# Substitutions in a minibinder against acylphosphatase

The target was acylphosphatase.

Target sequence: MRRVHVLVSGDVQGVGYRYTMKIVAADAGVVGWVRNRRDGRVEAEFEGDDAPVDEVLAWMAGGPPGARVTAAQVTDASPRGSSAESGFEVRPTA

Starting binder sequence: SESAAERRVRLTRRKFRFNRRIKRELKKMLRAALRAEGDAEIEEMIRDYRAVLKALPITIREQRRYLRAQGDPAGYDPGDDDQ

A model of the two together, with the target as the first chain:
Amino acid sequence: MRRVHVLVSGDVQGVGYRYTMKIVAADAGVVGWVRNRRDGRVEAEFEGDDAPVDEVLAWMAGGPPGARVTAAQVTDASPRGSSAESGFEVRPTA
Amino acid sequence: SESAAERRVRLTRRKFRFNRRIKRELKKMLRAALRAEGDAEIEEMIRDYRAVLKALPITIREQRRYLRAQGDPAGYDPGDDDQ
Repeated sequence: MRRVHVLVSGDVQGVGYRYTMKIVAADAGVVGWVRNRRDGRVEAEFEGDDAPVDEVLAWMAGGPPGARVTAAQVTDASPRGSSAESGFEVRPTA
Repeated sequence: SESAAERRVRLTRRKFRFNRRIKRELKKMLRAALRAEGDAEIEEMIRDYRAVLKALPITIREQRRYLRAQGDPAGYDPGDDDQ
């Protein structure tokens, strides 16, 4: 069980990043959330088994077609456990 | 163990199948969003869905071409209409 916090920079808003990521995360079997930041970045926090988390991180490096990712900051976080989050959601912009 | 060339084909196959699925799912989501009364959140969703659906066909076509060039059966899957 591994949890990560990710801040993605580049041309990553208005290109379907959050909504495509929701599908990616559900397929991989991770739980957590994604949102736009008012500074133009995409922020996410999610957890699961090591391989699913690595799969989602690998996808995030490129994002959906039309996105241009220039940087991703990945930080480890403490897992919250399966009872804290039951799926993967898109959250309001912060 | 898997060679670098074999890994590249495998990853491309996964991305190709995923992008075709994304196209189907986003088309459904777009249709649902267009039926809803448009508030700012729904309009943002519509813009995002349309942006991905505009870019996807180019990427899918490139991936299919690559897979066919490698002889991978996935490049010949009958499937999505290009609609």

Every structure and every effect on binding described here was computed, not measured.

## 1. Glycine in place of Thr59

Thr59, on the binder's second helix, rested against the target's loop residue Pro65. With glycine in its place, predicted binding was weaker, and the starting sequence remained the working design. Gly59 made no lasting contact with the target. Glycine has no side chain to pack and tends to loosen helices, and either effect could have contributed.

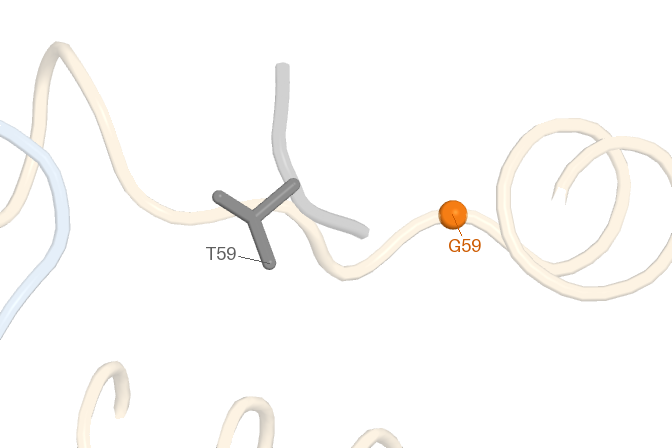
Glycine in place of binder Thr59, with the old binder laid onto the new pose; close-ups show the old side chain gray, the new one orange and target residues blue, though none is near enough to appear here. In every panel, a dashed line is a polar contact in that particular model; the text counts only contacts that most of the models share.

## 2. Aspartate in place of Pro73

Pro73 lay in a binder loop and had no steady partner on the target. Aspartate there was predicted to be harmless but no help, and it was not kept. Asp73 also stayed clear of the target, which probably explains why the added charge mattered so little.

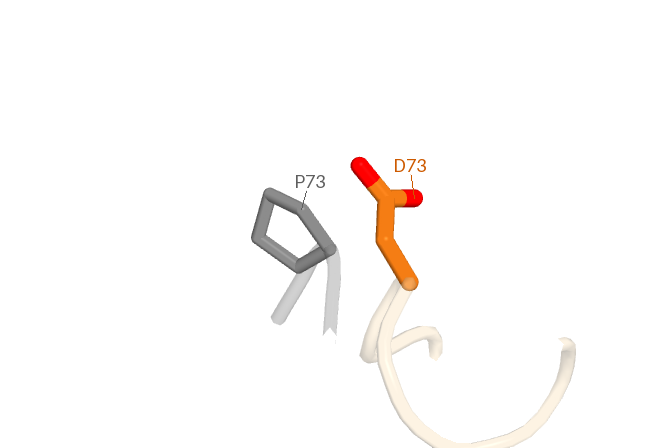
Aspartate in place of binder Pro73, with no target residue close enough to draw.

## 3. Glutamate in place of Asp48

Asp48, on the binder's second helix, touched target Gly14, Gly16 and Tyr19 and formed a salt bridge with target Arg18. Glutamate brought a large predicted gain, and this variant became the working design.

Glu48 retained those contacts and added a hydrogen bond to the backbone of target Gly16. Elsewhere, binder Phe18 met target Asp27, while binder Thr59 left target Pro65. The extra methylene probably let the carboxylate reach the loop backbone while still pairing with the arginine. Glycine-rich loops often expose amide groups that suit a negative charge.

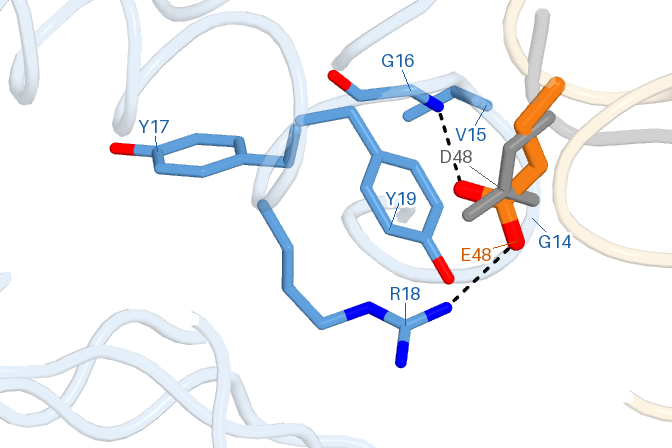
Glutamate in place of binder Asp48, beside the target stretch from Gly14 to Tyr19.

## 4. Leucine in place of Met29

In the working design, Met29 on the first helix lay against target Tyr19 and Ile23. Leucine made the modelled interaction much weaker, so methionine stayed. The variant could not be placed reliably on the target, leaving no new contacts to interpret. Both residues are hydrophobic, but the shorter, branched leucine may have lacked the reach to span the two target side chains.

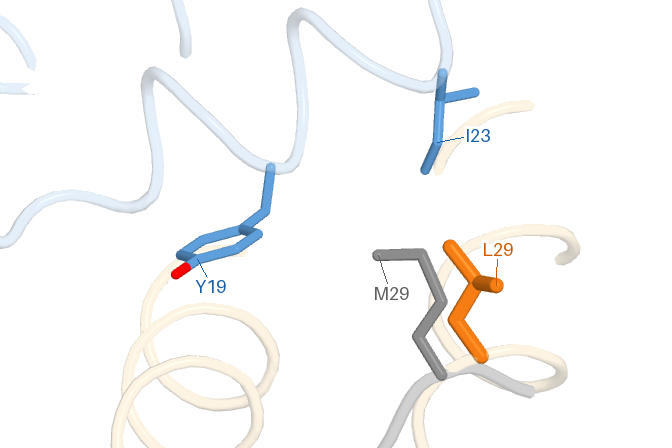
Leucine in place of binder Met29, with target Tyr19 and Ile23.

## 5. Asparagine in place of Val52

Val52, on the binder's second helix, sat against target Gly16. Asparagine produced a large predicted loss and was dropped. Asn52 formed hydrogen bonds to the backbone of target Val15 and to target Thr20, but no longer packed against the glycine. A polar amide must shed water to enter an interface, and these bonds probably failed to repay that cost and the lost nonpolar fit.

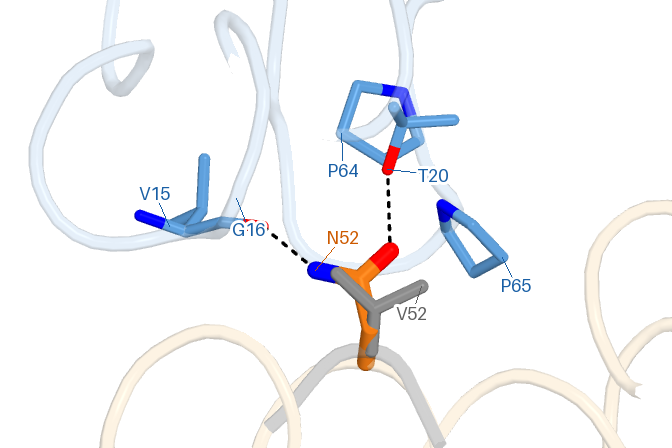
Asparagine in place of binder Val52, among target Val15, Gly16, Thr20, Pro64 and Pro65.

## 6. Valine in place of Ile22

From the binder's first helix, Ile22 touched Thr20 and Ile23 on a target helix. Valine was expected to reduce affinity sharply, and the working design kept isoleucine. Val22 reached only target Ile23. Removing a single carbon may have left a gap in the packing between the helices, although the missing threonine contact alone need not account for so large an effect.

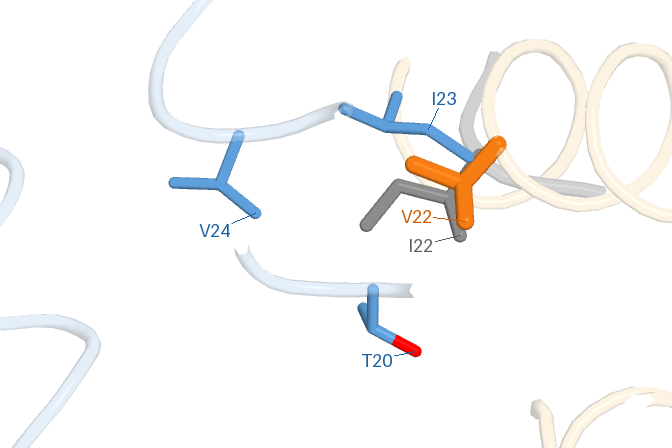
Valine in place of binder Ile22, with target Thr20, Ile23 and Val24.

## 7. Isoleucine in place of Leu26 and threonine in place of Glu48

This variant carried two substitutions. Leu26, on the binder's first helix, had touched target Ile23, while binder Glu48 had engaged target Gly14, Gly16, Arg18 and Tyr19. Predicted binding was far weaker, and neither substitution was carried forward.

No dependable arrangement of the complex emerged. Threonine lacks glutamate's reach and charge, which makes it a plausible cause, but isoleucine's different branching could also have disturbed the packing. The two effects could not be separated.

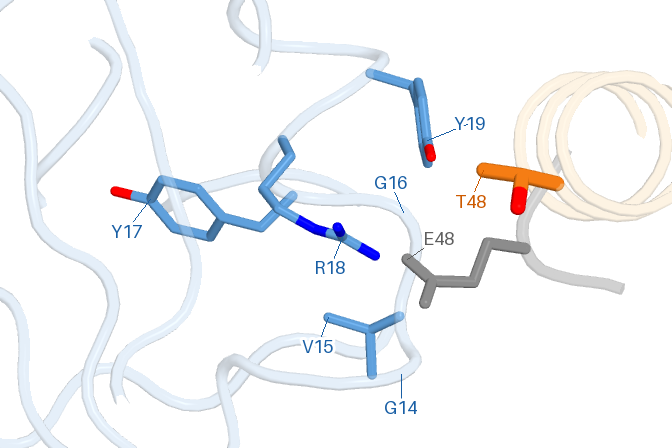
Threonine in place of binder Glu48, with target residues Gly14 through Tyr19.

## 8. Tryptophan in place of Leu26

Binder Leu26, the neighbor of target Ile23, was next replaced on its own. Tryptophan was predicted to be harmful, and leucine remained.

Trp26 lay against target Gly16, Tyr19 and Thr20 instead. Binder Ile22 lost target Thr20, binder Glu25 lost target Ile23, and binder Phe18 traded target Asp27 for Thr20. Binder Glu48 gained a hydrogen bond to the backbone of target Gly14, and binder Thr59 returned to target Pro65. The bulky ring seems to have made its contacts at the expense of the first helix's existing fit.

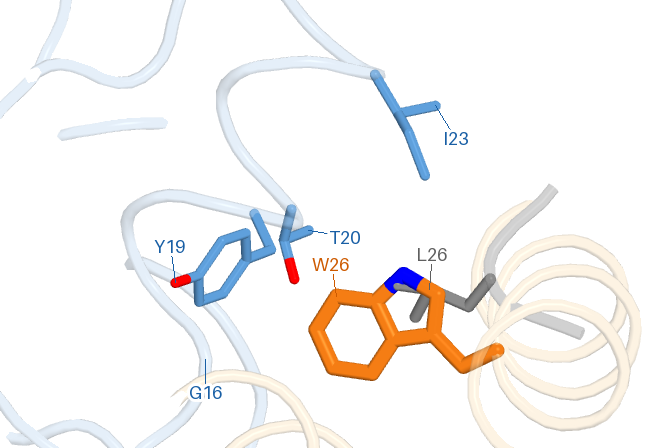
Tryptophan in place of binder Leu26, with target Gly16, Tyr19, Thr20 and Ile23.

## 9. Leucine in place of Glu44

Glu44, a turn before Glu48 on the binder's second helix, also formed a salt bridge with target Arg18. The modelled interaction got much weaker with leucine, which was discarded. The binder's position on the target became uncertain. A hydrophobic side chain may have been poorly suited to the arginine's polar surroundings, but the contacts did not establish that the broken salt bridge was itself the cause.

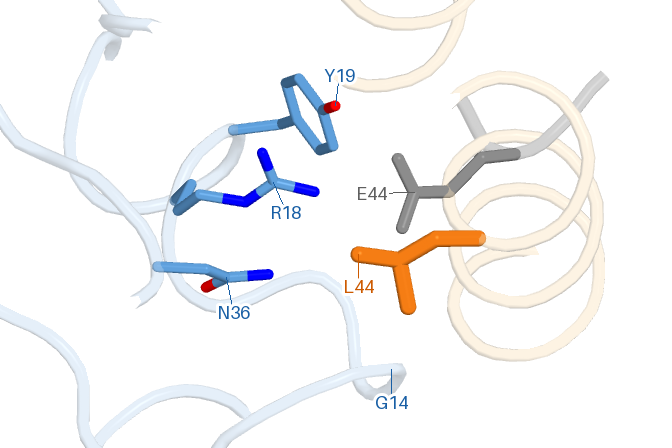
Leucine in place of binder Glu44, with target Gly14, Arg18, Tyr19 and Asn36.

## 10. Leucine in place of Met45

Met45, on the binder's second helix, leaned on target Tyr19. Substituting leucine gave a large predicted loss, leaving the working design unchanged. No trustworthy bound structure was obtained. Methionine's flexible, sulfur-containing chain often fits well against aromatic rings, and leucine's forked end may have been unable to copy that fit.

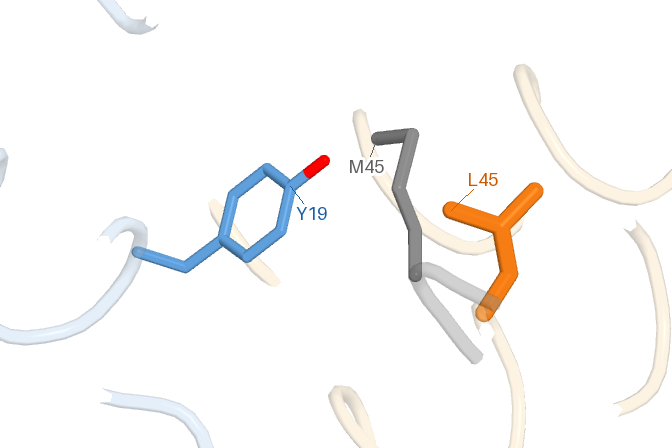
Leucine in place of binder Met45, beside target Tyr19.

## 11. Valine in place of Met45

The same binder methionine, in contact with target Tyr19, was then exchanged for valine. This too was expected to reduce affinity greatly and was not kept. Again the binder could not be positioned with confidence. Since two shorter, branched side chains both fared badly, the site probably depended on methionine's length and shape as well as its hydrophobicity.

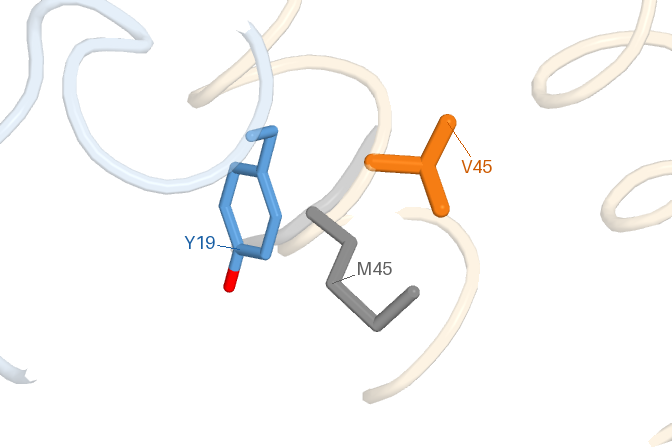
Valine in place of binder Met45, with the variant laid onto the earlier design's pose beside target Tyr19.

## 12. Leucine in place of Tyr49

Tyr49, a turn further along the binder's second helix, also touched target Tyr19. With leucine, predicted binding was stronger, and the substitution joined Glu48 in the working design.

Leu49 still packed against the target tyrosine, while binder Phe18 lost target Asp27 and binder Ile22 lost target Thr20. These contacts did not explain the gain. Possibly the smaller side chain sat more comfortably beside the ring, or leucine's preference for helices helped.

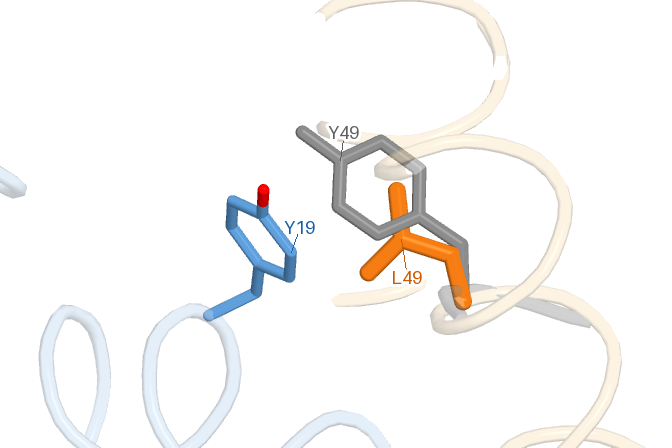
Leucine in place of binder Tyr49, next to target Tyr19.

## 13. Alanine in place of Gly75

Gly75 belonged to a binder loop and made no persistent contact with the target. Alanine left predicted affinity about where it had been, so glycine was retained. Ala75 found no partner either, suggesting that the added methyl group lay outside the binding surface.

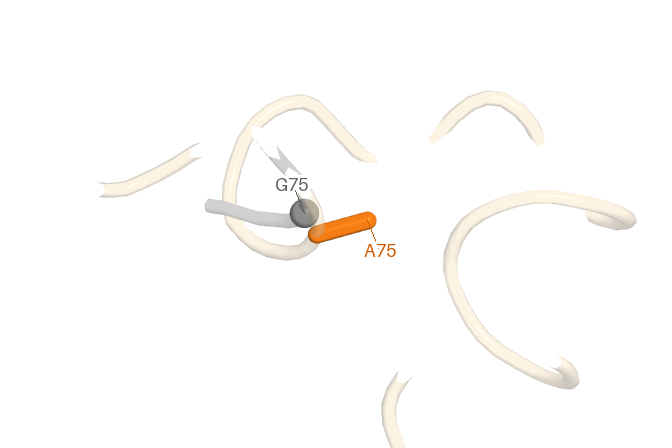
Alanine in place of binder Gly75, with no target residue near enough to show.

## 14. Histidine in place of Glu48

Binder Glu48 packed against target Gly14, Gly16 and Tyr19, with its hydrogen bond to the Gly16 backbone and its salt bridge to target Arg18. Histidine led to a predicted loss, and glutamate stayed.

His48 still touched target Gly14 and Tyr19, but it lost Gly16 and offered Arg18 only a hydrogen bond. The salt bridge from binder Glu44 also disappeared, while binder Leu26 picked up target Tyr19. Taken with the aspartate comparison, this suggested that the site favored a negative charge on a chain long enough to reach the loop backbone.

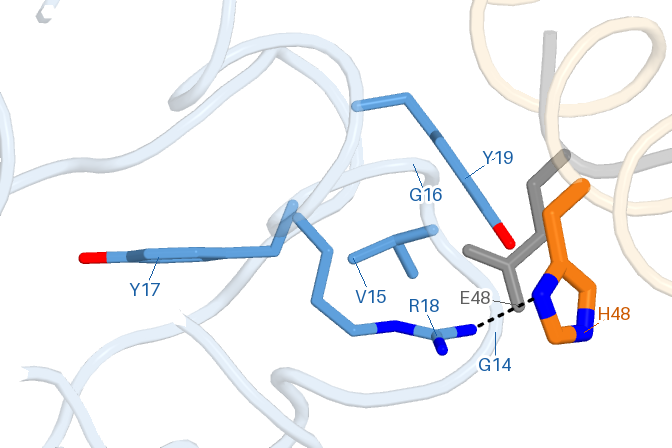
Histidine in place of binder Glu48, alongside target Gly14 through Tyr19.

## 15. Glutamine in place of Phe18 and arginine in place of Pro57

Phe18, on the binder's first helix, lay against target Val24 and Trp59, whereas Pro57, in its second helix, had no stable target contact. Together the two substitutions were predicted to be helpful, and both entered the working design.

Gln18 only grazed target Val24 and Trp59, and Arg57 made no steady contact. Binder Ile22 regained target Thr20 but lost Ile23, binder Leu26 reached target Tyr19, and binder Thr59 met target Pro65 again. Binder Glu44 lost its salt bridge, and Glu48 lost its packing against target Gly16 while keeping the hydrogen bond. Removing a proline may have steadied the second helix, or glutamine may have let the first settle differently. Neither substitution was tested alone, so neither can take the credit.

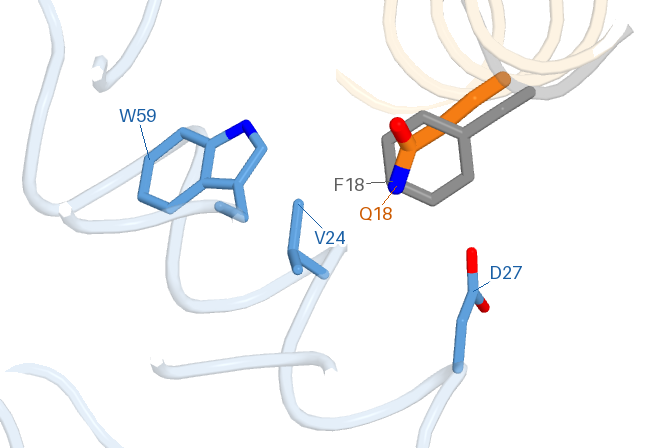
Glutamine in place of binder Phe18, with target Val24, Asp27 and Trp59.

## 16. Tyrosine in place of Leu56

Leu56, on the binder's second helix, rested on target Pro65. The modelled interaction was essentially unchanged with tyrosine, and the working design kept leucine.

Tyr56 touched target Thr20 and Pro64 as well as Pro65, and binder Val52 also reached Pro64. However, binder Arg21 stopped packing against target Asp27, and binder Ile22 lost target Thr20 and Val24. The gains along one helix may have been cancelled by the losses along the other.

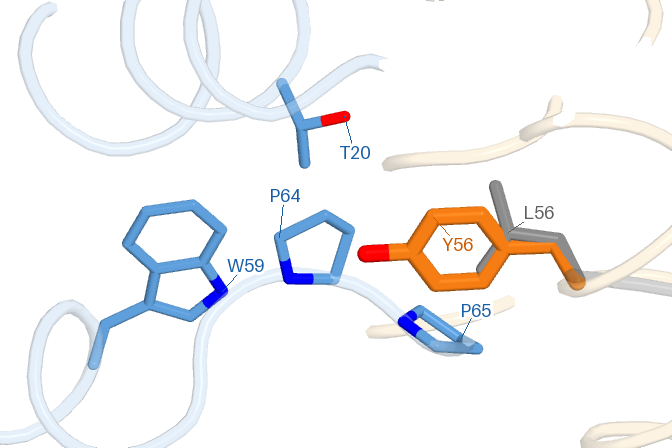
Tyrosine in place of binder Leu56, with target Thr20, Trp59, Pro64 and Pro65.

## The resulting design

The best design overall was variant 15, whose predicted binding was far stronger than that of the start and whose interface was modelled with confidence. It carried glutamine in place of Phe18, glutamate in place of Asp48, leucine in place of Tyr49 and arginine in place of Pro57.

Final binder sequence: SESAAERRVRLTRRKFRQNRRIKRELKKMLRAALRAEGDAEIEEMIRELRAVLKALRITIREQRRYLRAQGDPAGYDPGDDDQ

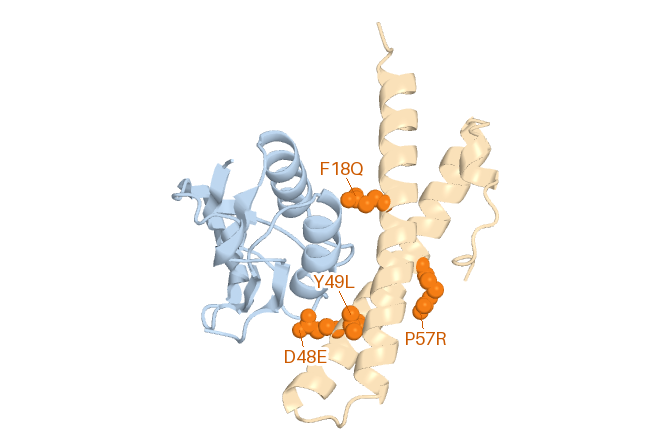
The whole final complex, with the target pale blue, the binder pale orange and the side chains that differ from the start as orange spheres.

## What this target wants from a binder

The predictions favored glutamate at binder position 48, where it could both accept a hydrogen bond from the backbone of target Gly16 and pair with target Arg18. Aspartate and histidine each did less well. Glutamate was also strongly preferred to leucine at binder position 44, although its salt bridge was absent from the final model.

Around target Tyr19, Thr20, Ile23 and Val24, the predictions favored hydrophobic binder residues of particular shapes: flexible methionines at 29 and 45, isoleucine at 22, and leucines at 26 and 49. Nonpolar Val52 on the binder suited target Gly16. At the edges, binder Ala55, Leu56 and Thr59 covered target Pro65, binder Glu25 touched target Ile23, and binder Arg21 paired with target Asp27, though positions 21, 25 and 55 were never varied. Binder Gln18 and Arg57 were supported only as a pair, and the loop substitutions at 73 and 75 made no appreciable difference.

In the binder, the predictions argued against branched replacements for the two methionines, a shorter side chain at 22, a bulky ring at 26, a polar amide at 52 and glycine at 59. Additional contacts or hydrogen bonds were no guarantee of stronger predicted binding when they displaced existing packing.